User: The target is chorismate mutase from Streptomyces.

Target sequence: MRVGDTARTKSRHESDSDPLAAEAQQRRIAEIDDAIIRLMRTRTAASARLETLRVAHGHPRRALSWENSVIRRYRRELGPPGTDLALLLLRML

Starting antibody Fv: VH: QVELVQSGAEVKKPGESLKISCKGSGYTLNDYFIGWVRQAPGKGLEWMGIIDIEDSWTRYSPSFQGQVTISADKSISTAYLQWSSLKASDTAMYYCATLDVSTQSFAYWGQGTLVTVSS VL: DIALTQPASVSGSPGQSITISCTGTSSNIGGYDFVSWYQQHPGKAPKLMIYDVSKRPSGVSNRFSGSKSGNTASLTISGLQAEDEADYYCSSGELGKIAIVFGGGTKLTVL

Predicted complex (target, then binder):
Amino acid sequence: MRVGDTARTKSRHESDSDPLAAEAQQRRIAEIDDAIIRLMRTRTAASARLETLRVAHGHPRRALSWENSVIRRYRRELGPPGTDLALLLLRML
Amino acid sequence: QVELVQSGAEVKKPGESLKISCKGSGYTLNDYFIGWVRQAPGKGLEWMGIIDIEDSWTRYSPSFQGQVTISADKSISTAYLQWSSLKASDTAMYYCATLDVSTQSFAYWGQGTLVTVSS
Amino acid sequence: DIALTQPASVSGSPGQSITISCTGTSSNIGGYDFVSWYQQHPGKAPKLMIYDVSKRPSGVSNRFSGSKSGNTASLTISGLQAEDEADYYCSSGELGKIAIVFGGGTKLTVL
């Protein structure tokens, strides 16, 4: 903590070096991660449904052009790490 | 039907440059990643790298990073493999193939381009 | 990169079953299901026979089957035929990146 002798009640102890601010940010990140995990599970279920619909309409279970478009979107939005993330998501069935 | 047609055999001397090609037909090449695979005479297969033809995004095998350049011209559905200065050890058959990145498997292969580098 | 280990050669008689092994590590074959097998006849390009350990592309005979146990993948060819005489390569990768490694190859001879 860099708050000097002025760290009394009420004053400027809410700076970026405040340990309570860091803990609050960790909790916020954990909540965001919970949402990400739920969305990944929802995405997996939607992908399984898409494969079922394709087969029901006489098409292959997988469409490489679709999968490659997903990879390109993640790479465009998140840069190189987005490519690797998309590859993980495509294998989560 | 997916078909990949590669440029013809090359005979070169050490130190010369070379660019070989892999052209897709009968499909939209932009729907595939294209990989390059080397096979030295009497030896096995070695993955060199891949390219997404659509945006020219590339990834190289660590063994070939900095040794070759992979590029593409999507307007003519063509991928390229290029050396700035050939070595005798570059003598090999070079294949292009479509890569399914989700299974990391090569489904459709070109006929190969034999490159011979000798003094 | 870590090479995958295959026997240099195997042989069998027409009608028999043979198995070709491909041994890697827990970082590739042991940890993931990116195992593929390729057949290569002399002077020809490789042909994909098996992907995802055990799946066959359309047009590949069901005489070809794949499996894995631990760090070893296996290609089994049943009802061996003269046309099966070729070189066979395994390959593997890693989850979440594109990192393809081939085995050294196995020559199958049909006696």

All structures and binding outcomes here are computed predictions, not measurements. Numbering is sequential along each chain, with binder residues marked HC (heavy) or LC (light) and target residues unmarked.

In the first trial, do HC F33W and HC S102Y reduce affinity for the target?

Reply: No, they raise predicted affinity, and this variant becomes the running best. In CDR-H1, HC W33 keeps the phenylalanine's contact with I71 and hydrogen-bonds to N68. In CDR-H3, HC Y102 retains the serine's backbone hydrogen bond to R91 and adds packing against R62, E67, L90 and R91. Either larger side chain could account for the gain.

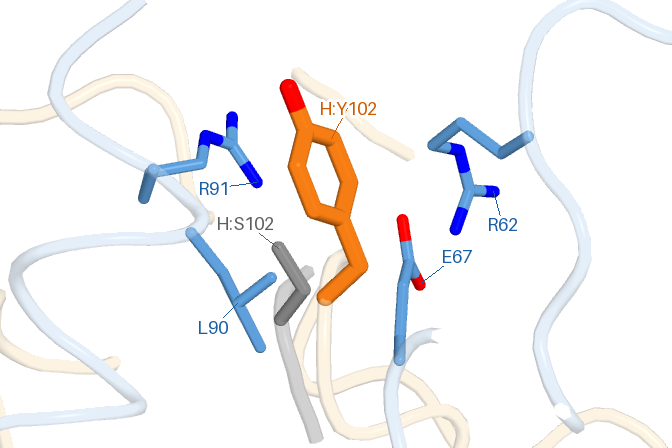
HC S102Y is shown with the old side chain gray, the new one orange, and target residues R62, E67, L90 and R91 blue. These views use one predicted model apiece and draw its polar contacts as dashes; only those that persist from model to model count as bonds in the text.

User: Is binding lower or higher after HC W33E and HC A107D?

Reply: Lower, by prediction. HC E33 loses the tryptophan's hold on N68 and I71, and the pose shifts. HC D107 in CDR-H3 forms salt bridges with R61 and R62 where alanine had no steady contact, but these apparently cannot make up for the missing ring.

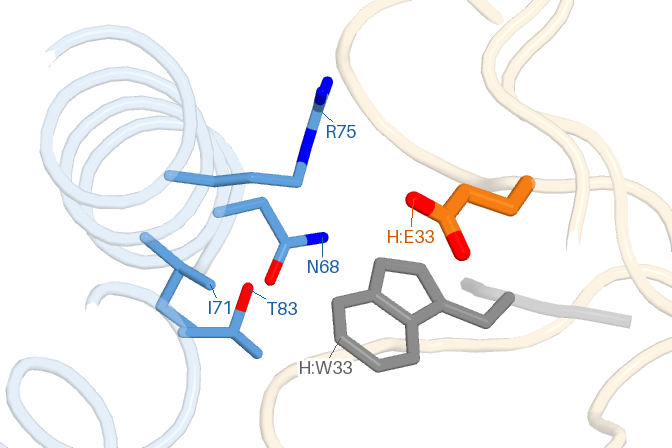
HC W33E is shown with target residues N68, I71, R75 and T83.

User: Where does HC Y32K land relative to the running best?

Reply: Below it in predicted binding. The CDR-H1 tyrosine rests against L64, whereas lysine only grazes L64 and N68. HC D31 and HC D100 also lose touch with L64, suggesting that a ring suits this hydrophobic spot better than a flexible, charged chain.

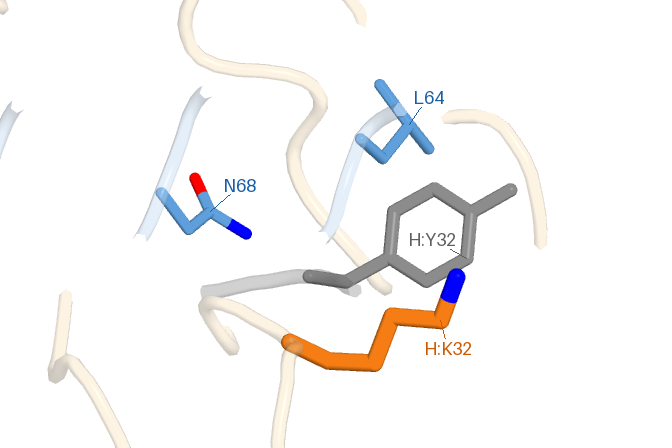
HC Y32K is shown with target residues L64 and N68.

User: Rank HC D31N, HC W57Q and LC I98F together against the running best: which binds more strongly?

Reply: The running best, by a wide predicted margin. There, HC D31 contacts L64 and N68, HC W57 lies against R75 and T83, and LC I98 meets L87. The variant cannot be placed reliably, so contacts cannot show which mutation is responsible.

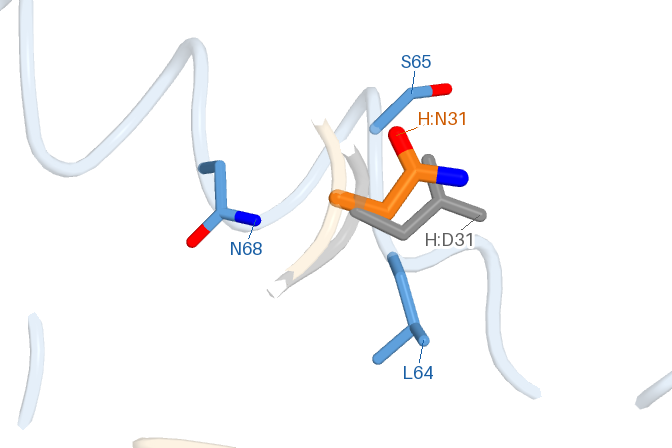
HC D31N is shown with target residues L64, S65 and N68.

User: Does HC W33E with HC Y102V make a stronger binder or a weaker one?

Reply: A much weaker one, as modelled. HC E33 again gives up N68 and I71, and the salt bridge from HC R59 to D84 disappears. HC V102 loses R62 but keeps E67, L90 and R91 and adds L87, so the glutamate seems the likelier cause.

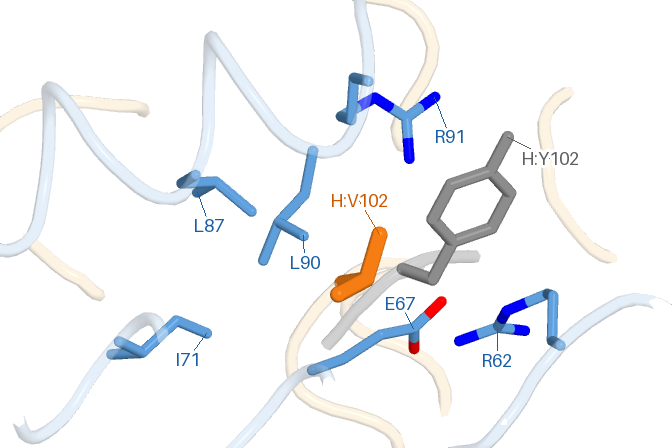
HC Y102V is shown with target residues R62, E67, I71, L87, L90 and R91.

User: How do HC D52Q, LC D52Y and LC L95Q change binding?

Reply: They sharply erode predicted binding, leaving no dependable pose. In the running best, HC D52 forms salt bridges with R72 and R75, LC D52 pairs with R91, and LC L95 sits against L88 and R91. Removing negative charges that face arginines is plausibly costly, as is making the leucine position polar, but the effects cannot be separated.

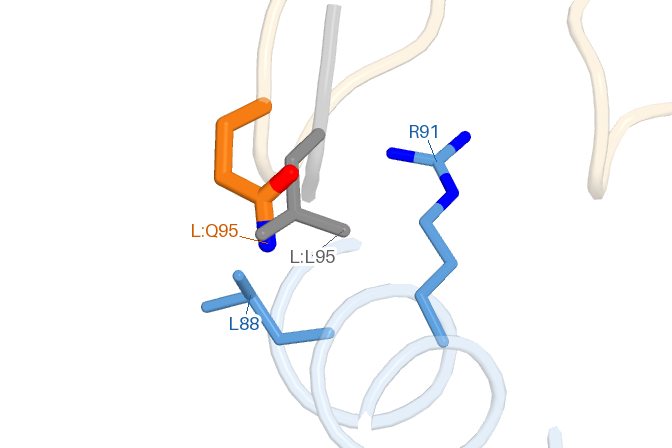
LC L95Q is shown with target residues L88 and R91.

User: Does HC W57Y reduce affinity?

Reply: No, it raises computed affinity and joins the running best. This CDR-H2 tyrosine preserves the tryptophan's packing against R75 and T83 and also reaches P80. Elsewhere, HC N30 gains a backbone hydrogen bond to R72, and HC D31 meets S65. The smaller ring may fit more snugly beside the proline while still offering arginine a flat face.

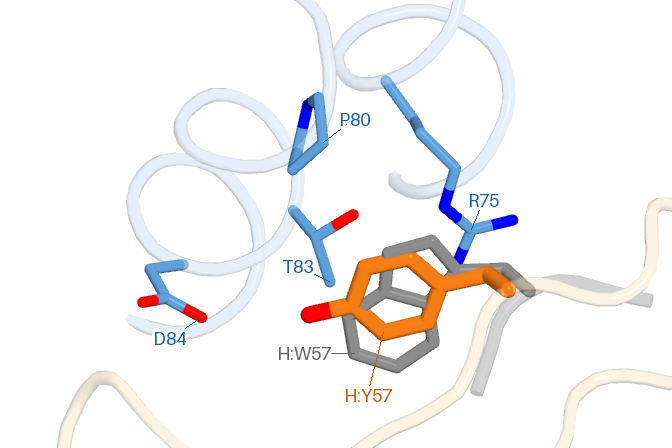
HC W57Y is shown with target residues R75, P80, T83 and D84.

User: Is binding lower or higher after HC Y57S, HC Y102N and LC G96R?

Reply: Far lower in the prediction, with no trustworthy pose. Small polar groups replace the rings that cover R75, P80 and T83 and reach R62, E67, L90 and R91. In CDR-L3, a bulky arginine replaces a glycine that just brushes D84, L87 and L88. Lost packing and crowding could both contribute.

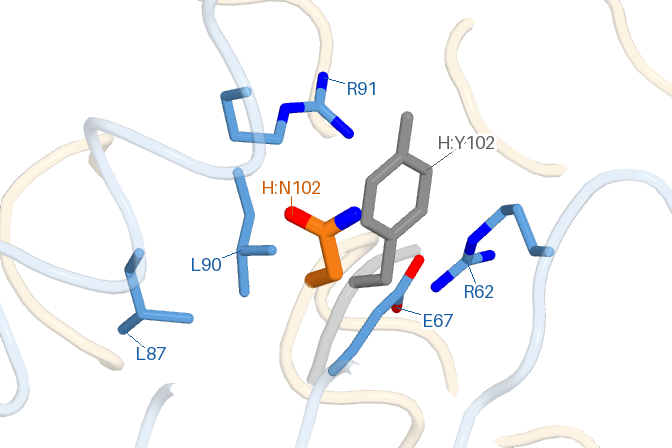
HC Y102N is shown with target residues R62, E67, L87, L90 and R91.

User: Where does HC D55E land relative to the running best?

Reply: Below it, as predicted. The longer CDR-H2 acid keeps the salt bridge to R75, adds one to R76, and leans on R72 instead of R75. However, HC Y57 loses P80 and HC D31 loses S65. The extra length may disturb neighbouring packing enough to outweigh the added charge pairing.

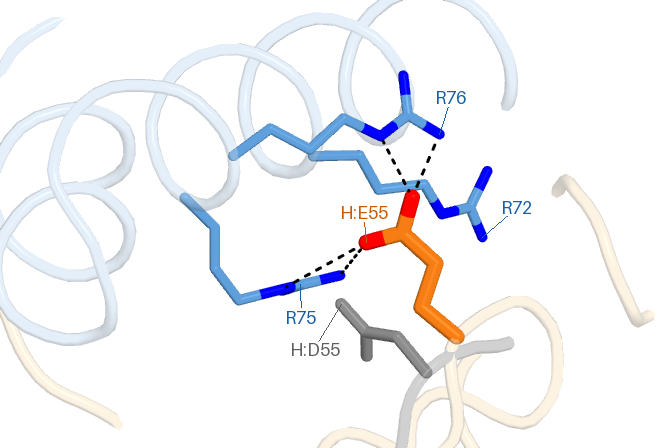
HC D55E is shown with target residues R72, R75 and R76.

User: Which binds more strongly, the running best or a variant with HC D52W and LC K97N?

Reply: The running best is expected to be far stronger, and the variant's placement is uncertain. Tryptophan puts neutral bulk where the CDR-H2 aspartate pairs with R72 and R75. LC K97 only skims D84 and L87, making the HC mutation the likelier cause, though it is not isolated.

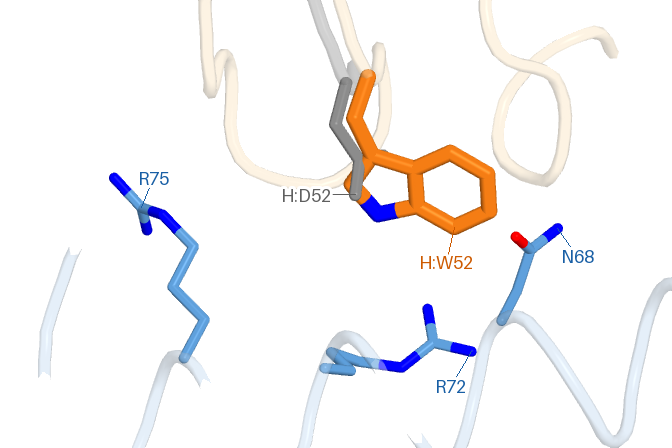
HC D52W is shown with target residues N68, R72 and R75.

User: Do HC Y32W, HC D52N and HC Y57F give a stronger binder or a weaker one?

Reply: A far weaker one, by prediction. HC W32 has only glancing contact with L64, where tyrosine packs. HC N52 loses the salt bridges to R72 and R75, and HC F57 keeps R75 and T83 but loses P80. Asparagine is close to aspartate in size, which hints that charge matters there, although any of these mutations may hurt.

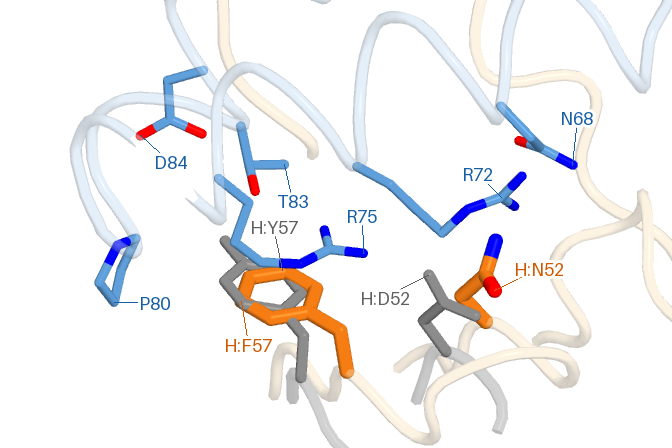
HC Y57F and HC D52N are shown with target residues N68, R72, R75, P80, T83 and D84.

User: How does HC W33E alone change binding?

Reply: It severely erodes modelled binding. The hydrogen bond to N68 and packing against I71 vanish, the pose moves, and HC Y57 slips off P80. This mutation is therefore damaging by itself, probably because a small, charged side chain cannot replace the broad indole against this helix.

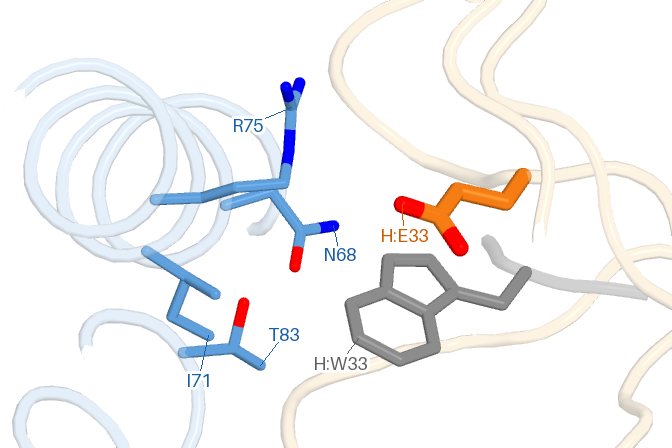
HC W33E is shown with target residues N68, I71, R75 and T83.

User: Do HC D52L, HC Y57Q and HC V101L reduce affinity?

Reply: Yes, predicted affinity falls steeply, and no reliable pose emerges. Leucine cannot reproduce the salt bridges from HC D52 to R72 and R75, and glutamine lacks the ring that covers R75, P80 and T83. HC V101L enlarges a side chain already touching I71. Each one's share of the loss is unknown.

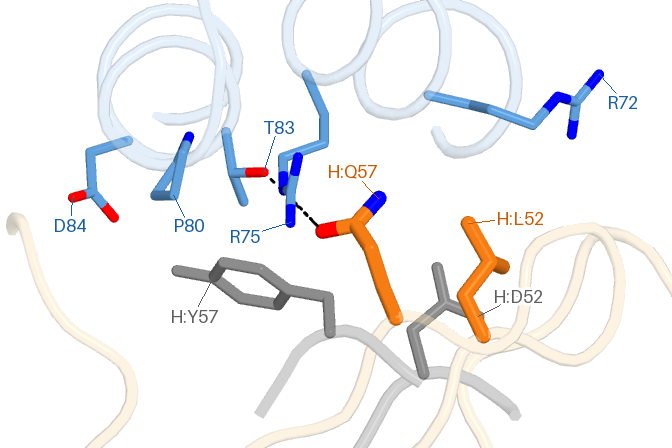
HC Y57Q and HC D52L are shown with target residues R72, R75, P80, T83 and D84.

User: Is binding lower or higher after HC Y102V, LC D33N and LC F34Y?

Reply: Higher, as computed, and all three enter the running best. HC V102 keeps E67, L90 and the backbone hydrogen bond to R91, but no longer packs against R62 or R91. In CDR-L1, LC N33 retains a backbone hydrogen bond to R91, and LC Y34 lies against that arginine as phenylalanine does. Meanwhile, HC W33 trades I71 for R75, and HC V101 picks up L87. These contacts do not clearly explain the gain, so it belongs to the combination.

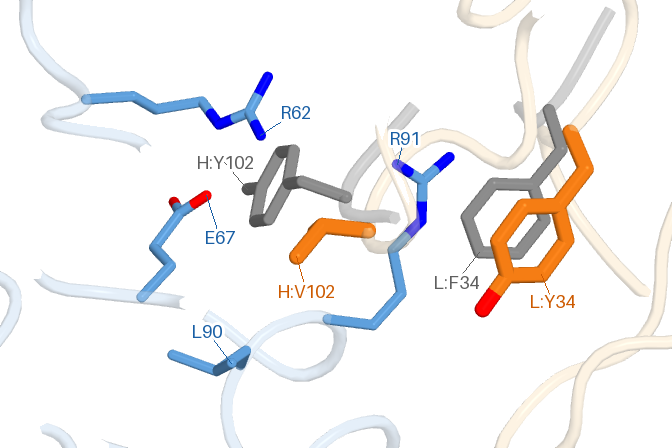
HC Y102V and LC F34Y are shown with target residues R62, E67, L90 and R91.

User: Where does a variant with HC D55Y, HC D100Y and LC Y34E land?

Reply: Far below the running best in predicted binding. HC Y55 exchanges the salt bridge to R75 for packing against R72, and HC Y100 in CDR-H3 exchanges the bridge to R62 for contact with L64. LC E34 gains a salt bridge to R91, but that seemingly cannot offset the charge pairs lost elsewhere.

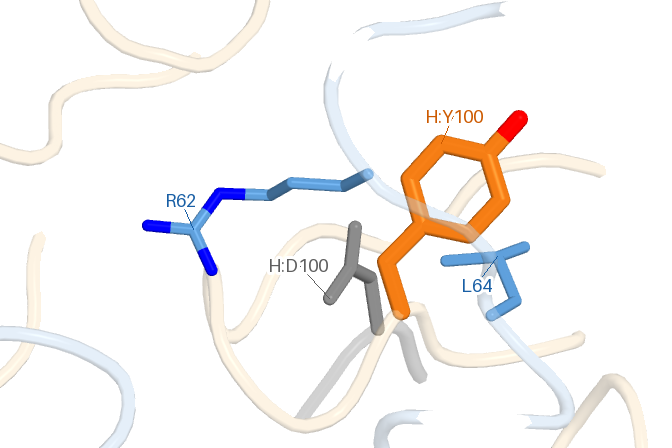
HC D100Y is shown with target residues R62 and L64.

User: Which design is best overall, and what does this target want from a binder?

Reply: The best carries HC F33W, HC W57Y, HC S102V, LC D33N and LC F34Y. Its predicted binding is far better than the start's, with moderate confidence in the interface.

Final sequence: VH: QVELVQSGAEVKKPGESLKISCKGSGYTLNDYWIGWVRQAPGKGLEWMGIIDIEDSYTRYSPSFQGQVTISADKSISTAYLQWSSLKASDTAMYYCATLDVVTQSFAYWGQGTLVTVSS VL: DIALTQPASVSGSPGQSITISCTGTSSNIGGYNYVSWYQQHPGKAPKLMIYDVSKRPSGVSNRFSGSKSGNTASLTISGLQAEDEADYYCSSGELGKIAIVFGGGTKLTVL

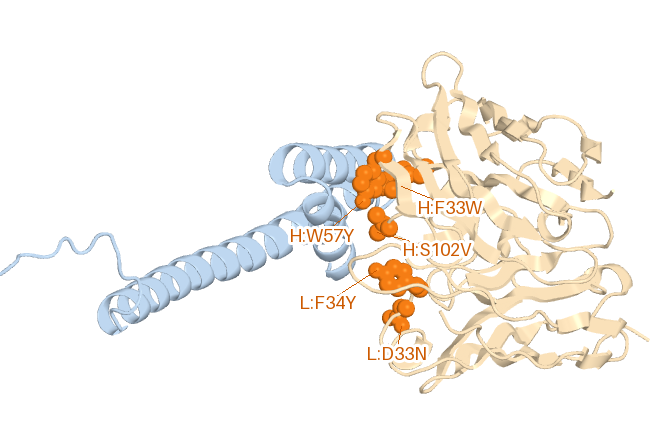
The final complex is shown with the target pale blue, the binder pale orange, and side chains that differ from the start as orange spheres.

The predictions favor acids facing the target's arginines: HC D52 at R72 and R75, HC D55 at R75, HC D100 at R62, and LC D52 at R91. Every variant removing one of these charges fares much worse, though always alongside other mutations. HC R59 supplies the opposite pairing with D84.

They also favor aromatic rings along the helices, with tyrosine at HC 32 against L64, tryptophan at HC 33 beside N68, and tyrosine at HC 57 over R75, P80 and T83. Single mutations support each choice. Around L87, L88, L90 and R91, hydrophobic packing comes from HC V101, HC V102, LC Y34, LC L95 and LC I98, and HC 102 accommodates either tyrosine or valine.

The changes to avoid are lysine at HC 32, glutamate at HC 33, a longer acid at HC 55, and combinations that strip away the arginine-facing charges or swap interface rings for small polar groups. An added salt bridge does not ensure better predicted binding when existing contacts are lost with it.